User: The target is a helix-turn-helix domain-containing protein from Gammaproteobacteria: MNVRESSLIAYDTLKTADLGRQEKQVLAGVALLIRTGQHTDGWVSRRQIAQLTGLETSTVAARTNSLIAAHRLVESEELTPCPVTGRNVHKVGLPASGGRAAA

The starting binder is a nanobody: QVQLVESGGGLVQAGGSLRLSCAASGLTSDIYAIGWFRQAPGKEREFVAAINLGVNLLYADSVKGRFTISRDNSKNTQYLQMNSLKPEDTAVYYCAAFRVGGGWANDDYDYWGQGTQVTVSS

Backbone model:
């Protein structure tokens, strides 16, 4: 039950029937980056999302802000280096980063 | 029900090429990406390449410029073209389908194939 409960939180976050095309691309992109180990403790940068999705950086910024407002993404409190640019940025992640983090 | 079947593995000399295939059946609308992982004896399974079903590509740094992932929609098959192979590429290669609702640490929601062996000799 414990594994399914944390997975239900993650599953609910990824439900996309109510999202526009670009929001779906961004949310799936975050999930893919995390699933494939392209993250730091569940956090990914907007530039990583832009590289993956092919969306312009400004579009990714707008869509991540919409998803954060809708509680489908969370933004980090800390500034940490973006792996693409090296600049310190706020990163984004999935709400309730339950389940086990990949080592 | 989703099934993934890998093929195309084998023995190849360093510098050579192989093309892996992943034939998928029963794909559902909750699949958002398909990708390749590999695992060498005594090592952790590692990411190789993935294709977002919106046609965006992601590669591990160790394979960029050498490996290419592609998809043939008419056959529900994706391919991993592996060029300039090195002995360090020796591993079992797994195809995986990632679904909506899988937690980032919970593999129970993903679909995996049985794997295909790739061996690169010096």
């Amino acid at each position: 039950m414990n594994v399914r409960e944390s997975s239900l939180i993650a599953y609910d976050t990824l439900k996309t029937a109510d999202l526009g095309r670009q929001e779906k691309q961004v949310l799936a992109g975050v999930a893919l980056l995390i699933r494939t180990g392209q993250h730091t403790d569940g956090w990914v940068s907007r530039r990583q999302i832009a590289q993956l999705t092919g969306l312009e950086t400004s579009t990714v910024a707008a869509r991540t802000n919409s998803l954060i407002a809708a509680h489908r993404l969370v933004e980090s409190e800390e500034l940490t280096p973006c792996p693409v640019t090296g600049r310190n940025v706020h990163k984004v992640g999935l709400p309730a980063s339950g389940g086990r983090a990949a080592a | 029900q989703v099934q993934l079947v890998e093929s195309g593995g084998g023995l190849v000399q360093a510098g050579g090429s192989l093309r892996l295939s992943c034939a998928a059946s029963g794909l559902t609308s909750d699949i958002y990406a398909i990708g390749w992982f590999r695992q060498a004896p005594g090592k952790e399974r590692e990411f190789v390449a993935a294709i977002n079903l919106g046609v965006n590509l992601l590669y591990a740094d160790s394979v960029k410029g050498r490996f290419t992932i592609s998809r043939d929609n008419s056959k529900n098959t994706q391919y991993l073209q592996m060029n300039s192979l090195k002995p360090e590429d020796t591993a079992v290669y797994y195809c995986a389908a990632f679904r909506v609702g899988g937690g980032w640490a919970n593999d129970d929601y993903d679909y995996w194939g049985q794997g295909t062996q790739v061996t690169v000799s010096s």

Where do they meet?

Reply: Mainly at the target's helical residues Ala31, Leu32, Leu33, Arg35, Thr36, Leu52 and Thr53. Numbering is sequential along each chain, not by an antibody scheme. All structures and binding outcomes here are computed, not measured. Each step edits the nanobody and is compared with the incumbent, the best design so far.

User: Step 1 is Leu57→Phe, Phe98→Gln and Asn106→Ile. Leu57 grazes target Leu52, Phe98 rests on target Leu32, Arg35 and Thr36, and Asn106 has no steady contact. Is this variant a stronger binder?

Reply: No, it is predicted to be far weaker, with no reliable pose. Swapping a central aromatic ring for a polar amide may be the main cost.

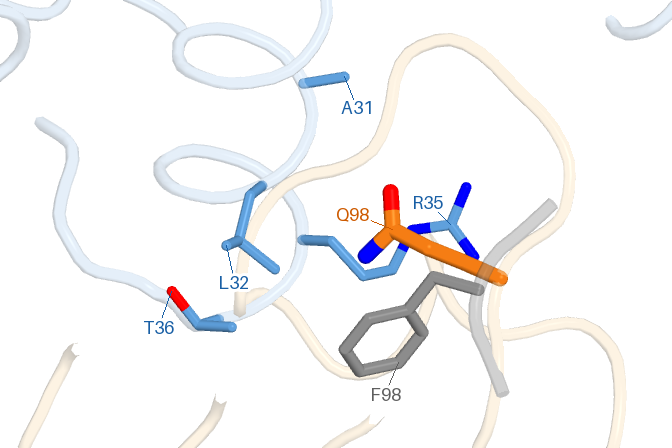
Phe98→Gln overlaid near target Leu32, Arg35 and Thr36, with the old side chain gray, the new orange and target residues blue. Only one of the repeated predictions is pictured each time, with dashes for its possible hydrogen bonds; some don't hold up in repeat predictions, and the text doesn't count them.

User: Step 2 is Asn52→Asp, Phe98→Trp and Gly101→Tyr. Asn52 brushes target Ala28 and Leu32, Phe98 sits as before, and Gly101 has no steady partner. Does this improve or worsen binding?

Reply: Neither; it looks neutral in the prediction, so the incumbent stays. In a shifted pose, Asp52 meets target Ala28, while Trp98 lies against target Arg35 and Tyr101 grazes it. Another aromatic seems tolerable at 98.

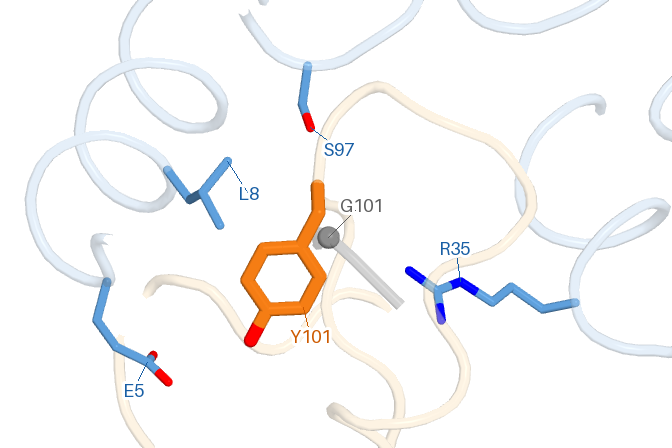
Gly101→Tyr with target Glu5, Leu8, Arg35 and Ser97.

User: Step 3 is Gly102→Thr, Gly103→Asn and Ala105→Glu in CDR3. Gly102 skims target Arg35, Gly103's backbone hydrogen-bonds to it, and Ala105 touches target Arg100. Better, worse or the same?

Reply: Worse, as modelled, and the pose is uncertain. The loop may need backbone shapes that glycine adopts most easily.

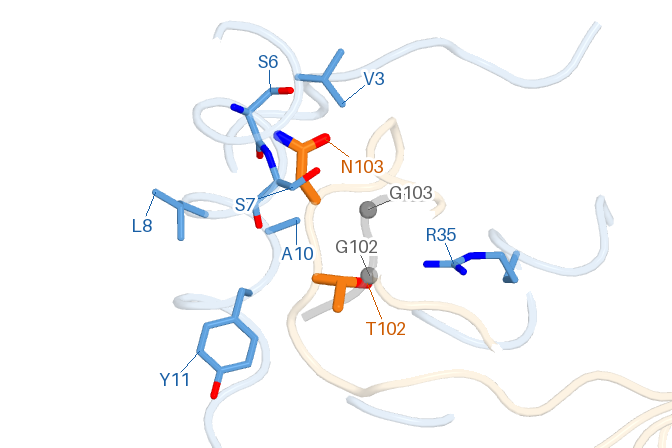
Gly102→Thr and Gly103→Asn overlaid near target Tyr11 and Arg35.

User: Step 4 pairs Tyr32→Trp with Ala105→Glu. Tyr32, in CDR1, leans on target Ala31, and Ala105 on target Arg100. Is binding diminished?

Reply: Yes, predicted binding falls, with no dependable pose. Tryptophan may crowd the helix, though Glu105 is common to this loss and the previous one.

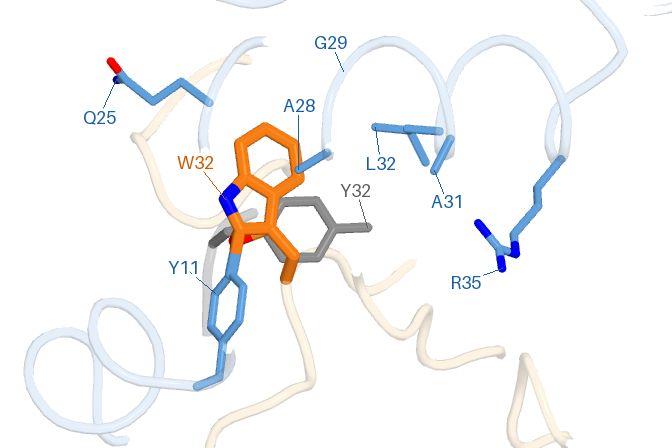
Tyr32→Trp with target Ala28, Ala31 and Leu32.

User: Step 5 is Trp104→Phe, Ala105→Val and Tyr109→Asp. Trp104 covers target Ile34 and Gly42, Ala105 meets target Arg100, and Tyr109 has no steady contact. Is this stronger?

Reply: No, it is expected to bind about as well, and the incumbent stays. Phe104 only grazes target Arg35 and Ser97, and Asp109 finds no partner. Val105 takes over target Ile34, perhaps replacing one nonpolar contact with another.

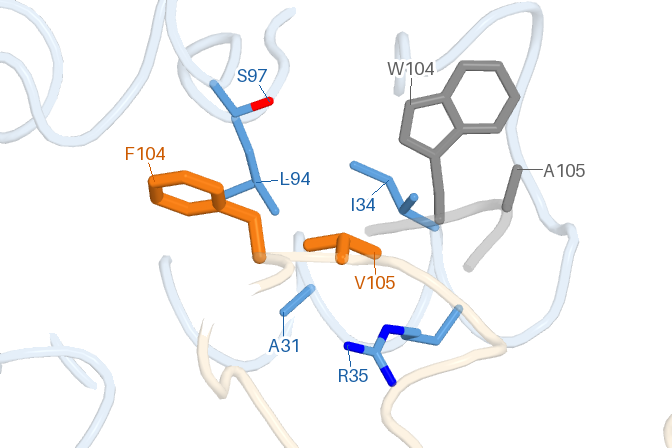
Trp104→Phe and Ala105→Val with target Ile34, Arg35 and Ser97.

User: Step 6 is Phe98→Ile, Val100→Gln and Gly101→Leu. Phe98 spans target Leu32, Arg35 and Thr36, Val100 touches target Leu14, and Gly101 is free. Does binding improve or worsen?

Reply: It worsens in the prediction, with no trustworthy pose. Isoleucine is nonpolar but lacks a flat face to lay against arginine, and glutamine may suit a leucine neighbour poorly.

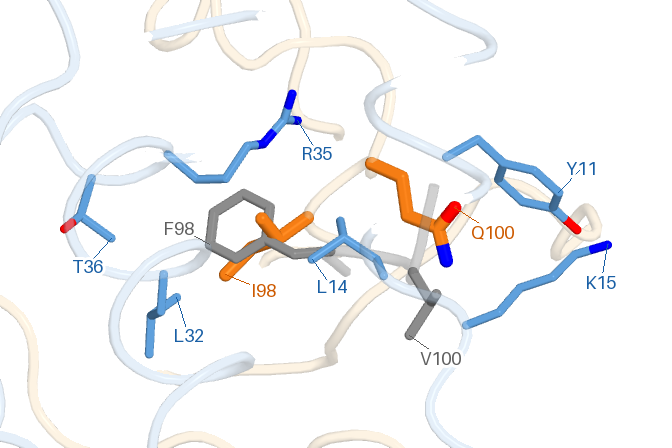
Phe98→Ile and Val100→Gln with target Leu14, Leu32 and Arg35.

User: Step 7 is Tyr32→Ile and Asp110→Glu. Tyr32 contacts target Ala31, and Asp110 forms a salt bridge with target Arg35. Is it better, worse or the same?

Reply: Predicted worse, without a clear pose. Glutamate keeps the charge, so I suspect the lost ring, although its extra length could also matter.

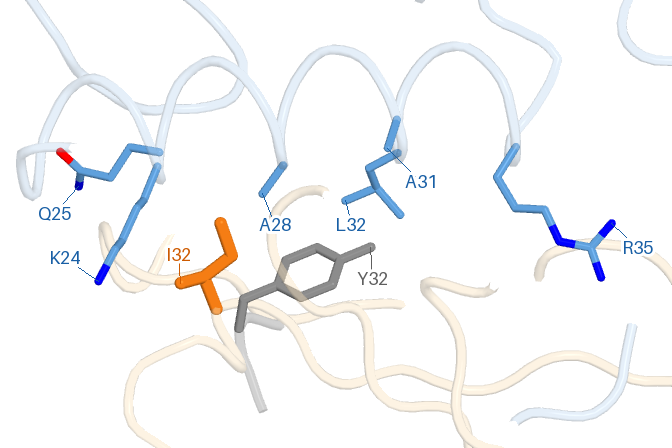
Tyr32→Ile with target Ala28, Ala31 and Leu32.

User: Step 8 is Tyr32→Leu, Leu58→Asp and Tyr109→Trp. Tyr32 meets target Ala31, Tyr109 has no steady partner, and CDR2's Leu58 nestles among target Leu32, Leu33, Thr36, Gln38 and Leu52. Is binding diminished?

Reply: Yes, by prediction, and no reliable pose emerges. Burying a carboxylate among leucines is probably costly, and Tyr32's ring is gone too.

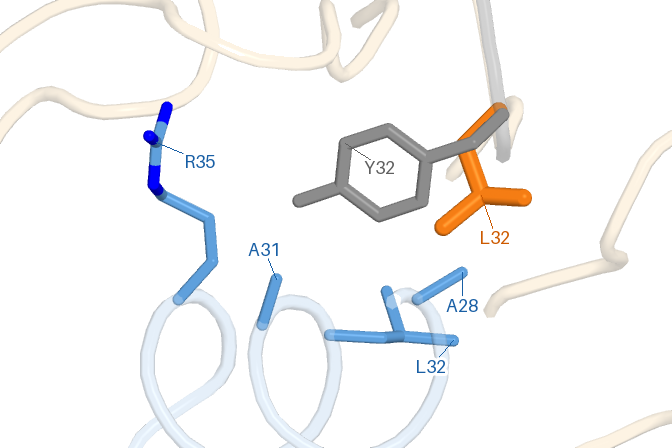
Tyr32→Leu overlaid near target Ala31 and Leu32.

User: Step 9 is Asn56→Leu and Leu57→Phe in CDR2. Asn56 lies against target Leu52 and Thr53, and Leu57 brushes target Leu52. Is this a stronger binder?

Reply: Yes, it is predicted stronger and becomes the incumbent. Leu56 reaches target Ala28, Leu32 and Thr53, and Asp110 adds packing against target Arg35. Phe57 still only brushes target Leu52, so leucine covering the nonpolar patch is the likelier cause.

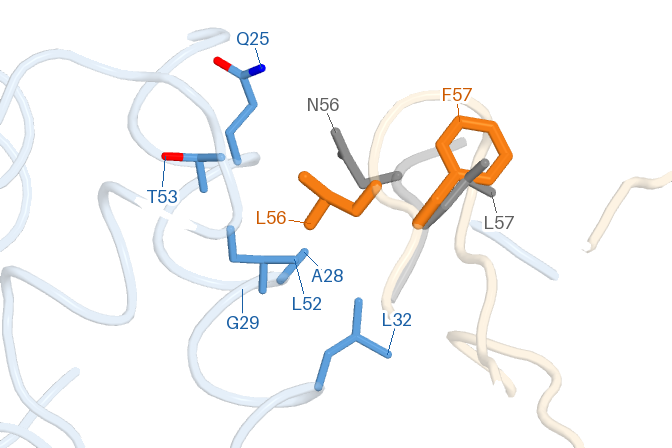
Asn56→Leu and Leu57→Phe with target Ala28, Leu32, Leu52 and Thr53.

User: Step 10 is Val55→Ile, Asp107→Ile and Asp110→Pro. Val55 grazes target Gln25, and both aspartates form salt bridges with target Arg35. Does it improve or worsen binding?

Reply: It sharply worsens predicted binding and leaves the pose unresolved. Two charge partners vanish together, and proline may distort CDR3.

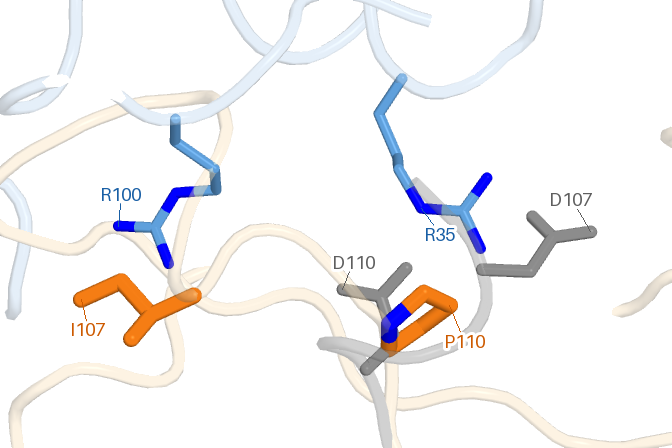
Asp107→Ile and Asp110→Pro overlaid near target Arg35 and Arg100.

User: Step 11 is Ser29→Lys, Phe98→Val and Asp107→Tyr. Ser29 skims target Thr13, Phe98 covers target Leu32, Arg35 and Thr36, and Asp107 pairs with that arginine. Better, worse or the same?

Reply: Far worse, as computed, with no settled pose. Target Arg35 loses both an aromatic neighbour and a counter-charge, which may explain it.

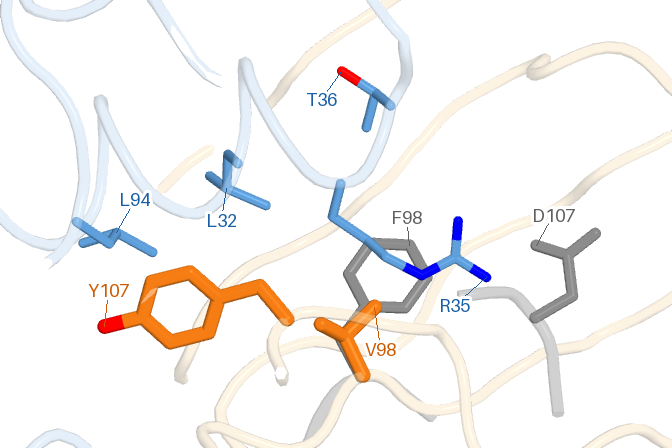
Asp107→Tyr and Phe98→Val overlaid near target Leu32, Arg35 and Thr36.

User: Step 12 is Thr28→Ile, Gly101→Asp and Asp110→Ser. Thr28 has no steady contact, Gly101's backbone now hydrogen-bonds to target Arg100, and Asp110 packs and pairs with target Arg35. Is binding diminished?

Reply: Yes, greatly, in the prediction, and the pose is unreliable. Serine offers the arginine neither charge nor much surface, and Asp101 may disturb the loop.

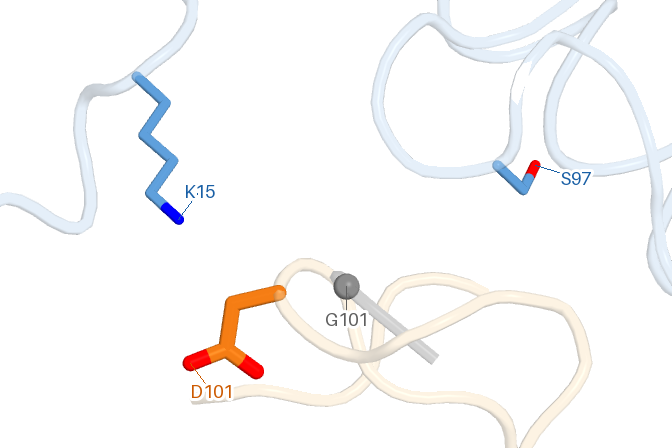
Gly101→Asp with target Lys15 and Ser97.

User: Step 13 is Leu56→Asn, Gly102→Ser and Trp104→Phe. Leu56 touches target Ala28, Leu32 and Thr53, Gly102 grazes target Ser97 and Arg100, and Trp104 rests on target Ile34 and His39. Is it stronger?

Reply: No, it is predicted weaker, with no convincing pose. Phe104 was tolerated earlier, so suspicion falls on the lost glycine or on withdrawing leucine from the patch with nothing to replace it.

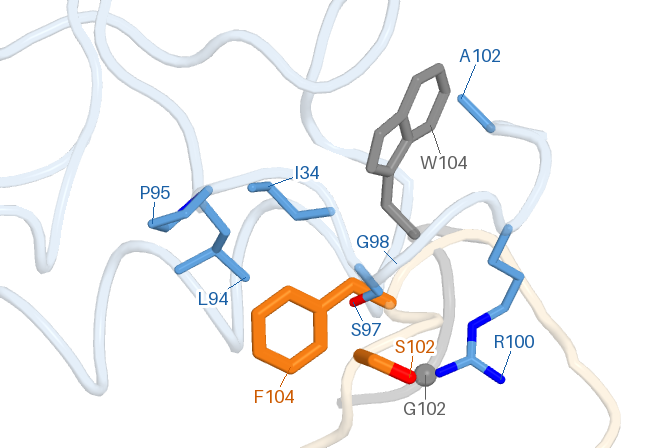
Trp104→Phe and Gly102→Ser overlaid near target Ile34, Ser97 and Arg100.

User: Step 14 is Tyr32→Val, Leu53→Ile and Gly103→Glu. Tyr32 now contacts target Leu14, Ala31 and Leu32 and hydrogen-bonds to Ala31's backbone. Leu53 brushes target Leu8, and Gly103 target Arg100. Does binding improve or worsen?

Reply: The modelled binding worsens, and the pose is uncertain. Valine has neither tyrosine's reach nor its hydroxyl, though another glycine is also lost.

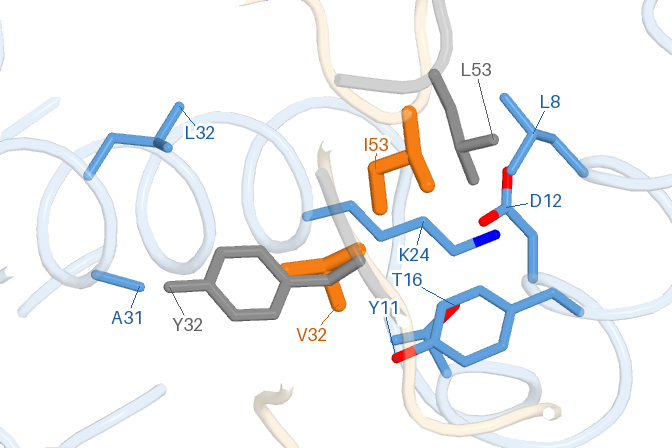
Tyr32→Val and Leu53→Ile with target Leu8, Ala31 and Leu32.

User: Step 15 is Asn52→Leu, Leu56→Asn and Trp104→Tyr. Asn52 grazes target Ala28 and Leu32, Leu56 covers those and target Thr53, and Trp104 meets target Ile34 and His39. Better, worse or the same?

Reply: Far better, by prediction, making it the incumbent. The pose shifts, and binder Leu52 packs against target Ala28, Gly29, Leu32 and Leu52. Asn56 hydrogen-bonds to the backbone of target Leu52 and Thr53, while Tyr104 only skims target Arg35 and Leu94. Binder Tyr32, Ala33 and Leu53 gain contacts, though Phe98 leaves target Thr36. Plausibly, leucine at 52 now fills the nonpolar patch, freeing 56 for polar bonds, but no edit is tested alone.

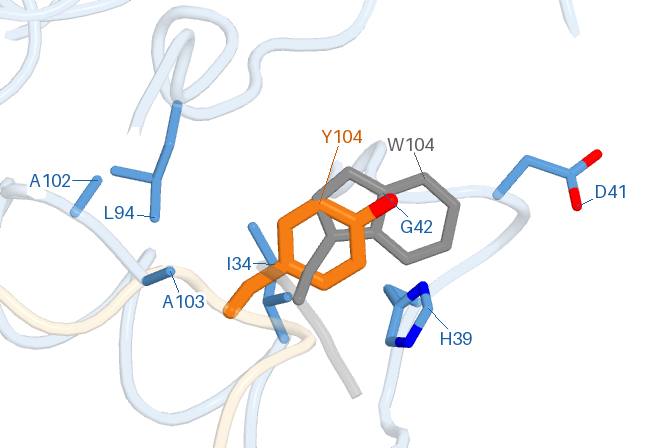
Trp104→Tyr with target Ile34, His39 and Leu94.

User: Step 16 is Ala33→Val, Leu52→Phe and Tyr109→Leu. Ala33 touches target Leu32, binder Leu52 occupies that patch, and Tyr109 brushes target Arg100. Is binding diminished?

Reply: Yes, predicted binding drops steeply. Val33 and Phe52 still reach target Leu32, and Leu109 has no steady contact. But the pose moves, and binder Ala50, Leu53 and Asn56 each lose a contact. The added bulk probably pries a snug fit apart.

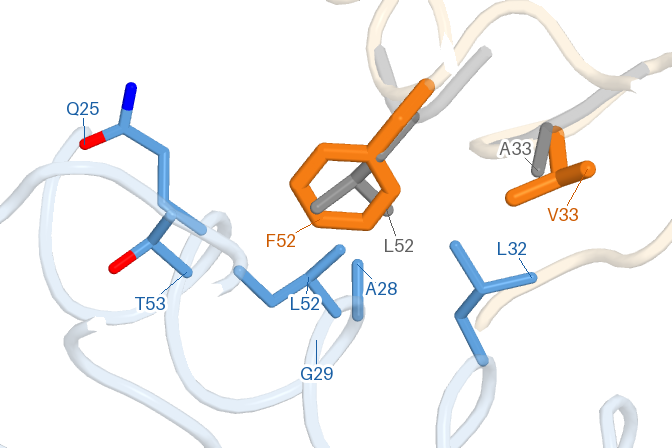
Leu52→Phe and Ala33→Val with target Ala28, Gly29 and Leu32.

User: Step 17 is Leu52→Arg, Tyr104→Pro and Asp110→Gly. Binder Leu52 sits in the same patch, Tyr104 grazes target Arg35 and Leu94, and Asp110 pairs with that arginine. Is this stronger?

Reply: No, it is expected to be far weaker and has no reliable pose. A long, charged side chain likely fits the patch badly, and proline and glycine may reshape CDR3.

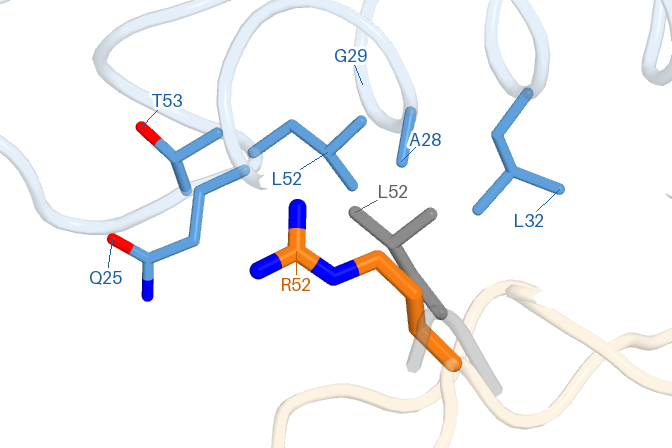
Leu52→Arg with target Ala28, Gly29, Leu32 and Leu52.

User: Step 18 is Phe57→Thr, Val100→Leu and Asp110→Ile. Phe57 brushes target Leu52, Val100 touches target Leu14, and Asp110 has its salt bridge with target Arg35. Does it improve or worsen binding?

Reply: It improves predicted binding and becomes the incumbent. Thr57 stays peripheral, Leu100 reaches target Thr16 and Leu27, and Ile110 lies against target Arg35, so that salt bridge is dispensable here. In the shifted pose, Gly101's backbone hydrogen-bonds to target Thr16 and Arg72, and Gly102's to Thr16. A better-anchored CDR3 seems to outweigh losing Leu53's contact with target Ala28 and Asn56's hydrogen bond to target Thr53.

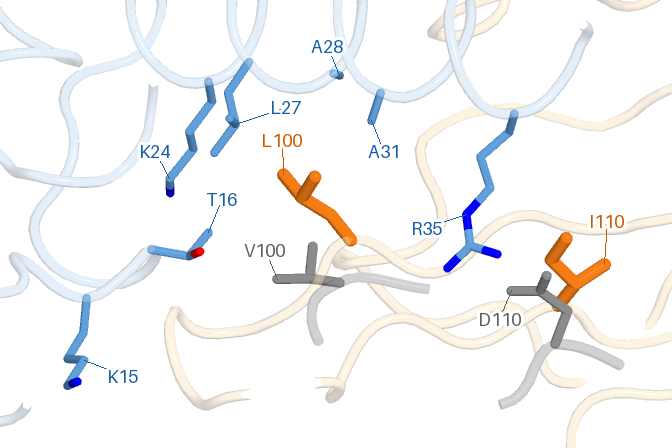
Val100→Leu and Asp110→Ile with target Thr16, Leu27 and Arg35.

User: Step 19 is Leu53→Trp and Leu100→Pro. Leu53 rests on target Gln25, and Leu100 on target Thr16 and Leu27. Better, worse or the same?

Reply: Far worse, as modelled. Trp53 adds target Ala28, but the pose shifts and Pro100 merely grazes target Arg35. Binder Tyr32 and Arg99 gain hydrogen bonds to that arginine, while Gly101 loses both of its own and binder Leu52 leaves target Gly29. Proline probably unseats the loop, though tryptophan may contribute.

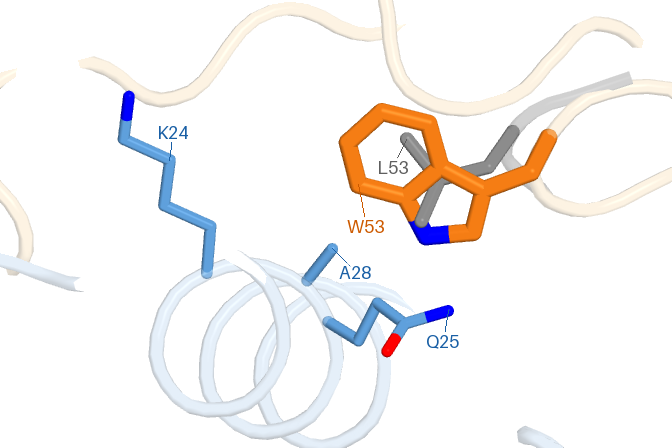
Leu53→Trp with target Lys24, Gln25 and Ala28.

User: Which design is best overall?

Reply: The step 18 design, predicted to bind far better than the start, with a confidently modelled interface. It carries Asn52→Leu, Leu57→Thr, Val100→Leu, Trp104→Tyr and Asp110→Ile: QVQLVESGGGLVQAGGSLRLSCAASGLTSDIYAIGWFRQAPGKEREFVAAILLGVNTLYADSVKGRFTISRDNSKNTQYLQMNSLKPEDTAVYYCAAFRLGGGYANDDYIYWGQGTQVTVSS

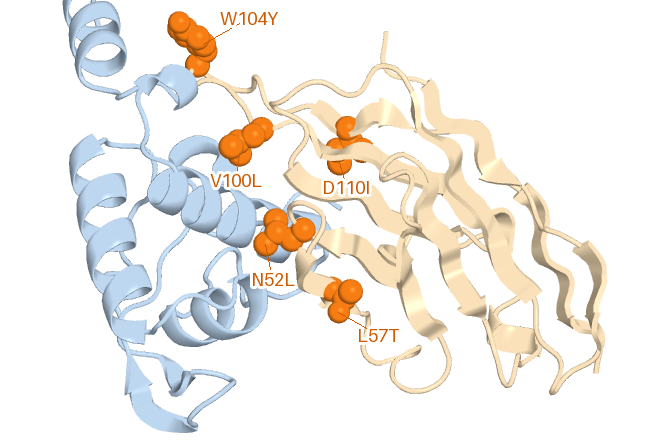
The final complex, with the target pale blue, the binder pale orange and side chains that differ from the start as orange spheres.

User: What does this target want from a binder?

Reply: The predictions favor snug nonpolar cover around target Leu32: leucines at binder 52 and 58, small alanines at 33 and 50, tyrosine at 32 and an aromatic at 98. With leucine at 52, Asn56 can bond to the target's backbone. Target Arg35 suits a mix of packing, from Phe98 and Ile110, and charge, from Asp108. Leu100 and the glycines at 101 to 103 seat CDR3 against target Lys15, Thr16, Leu27 and Arg72.

The predictions disfavor charge or extra bulk in the nonpolar patch, replacing Tyr32, non-aromatics at 98, side chains at 102 or 103, and prolines in CDR3. Since the edits come in groups, each of these preferences remains an inference.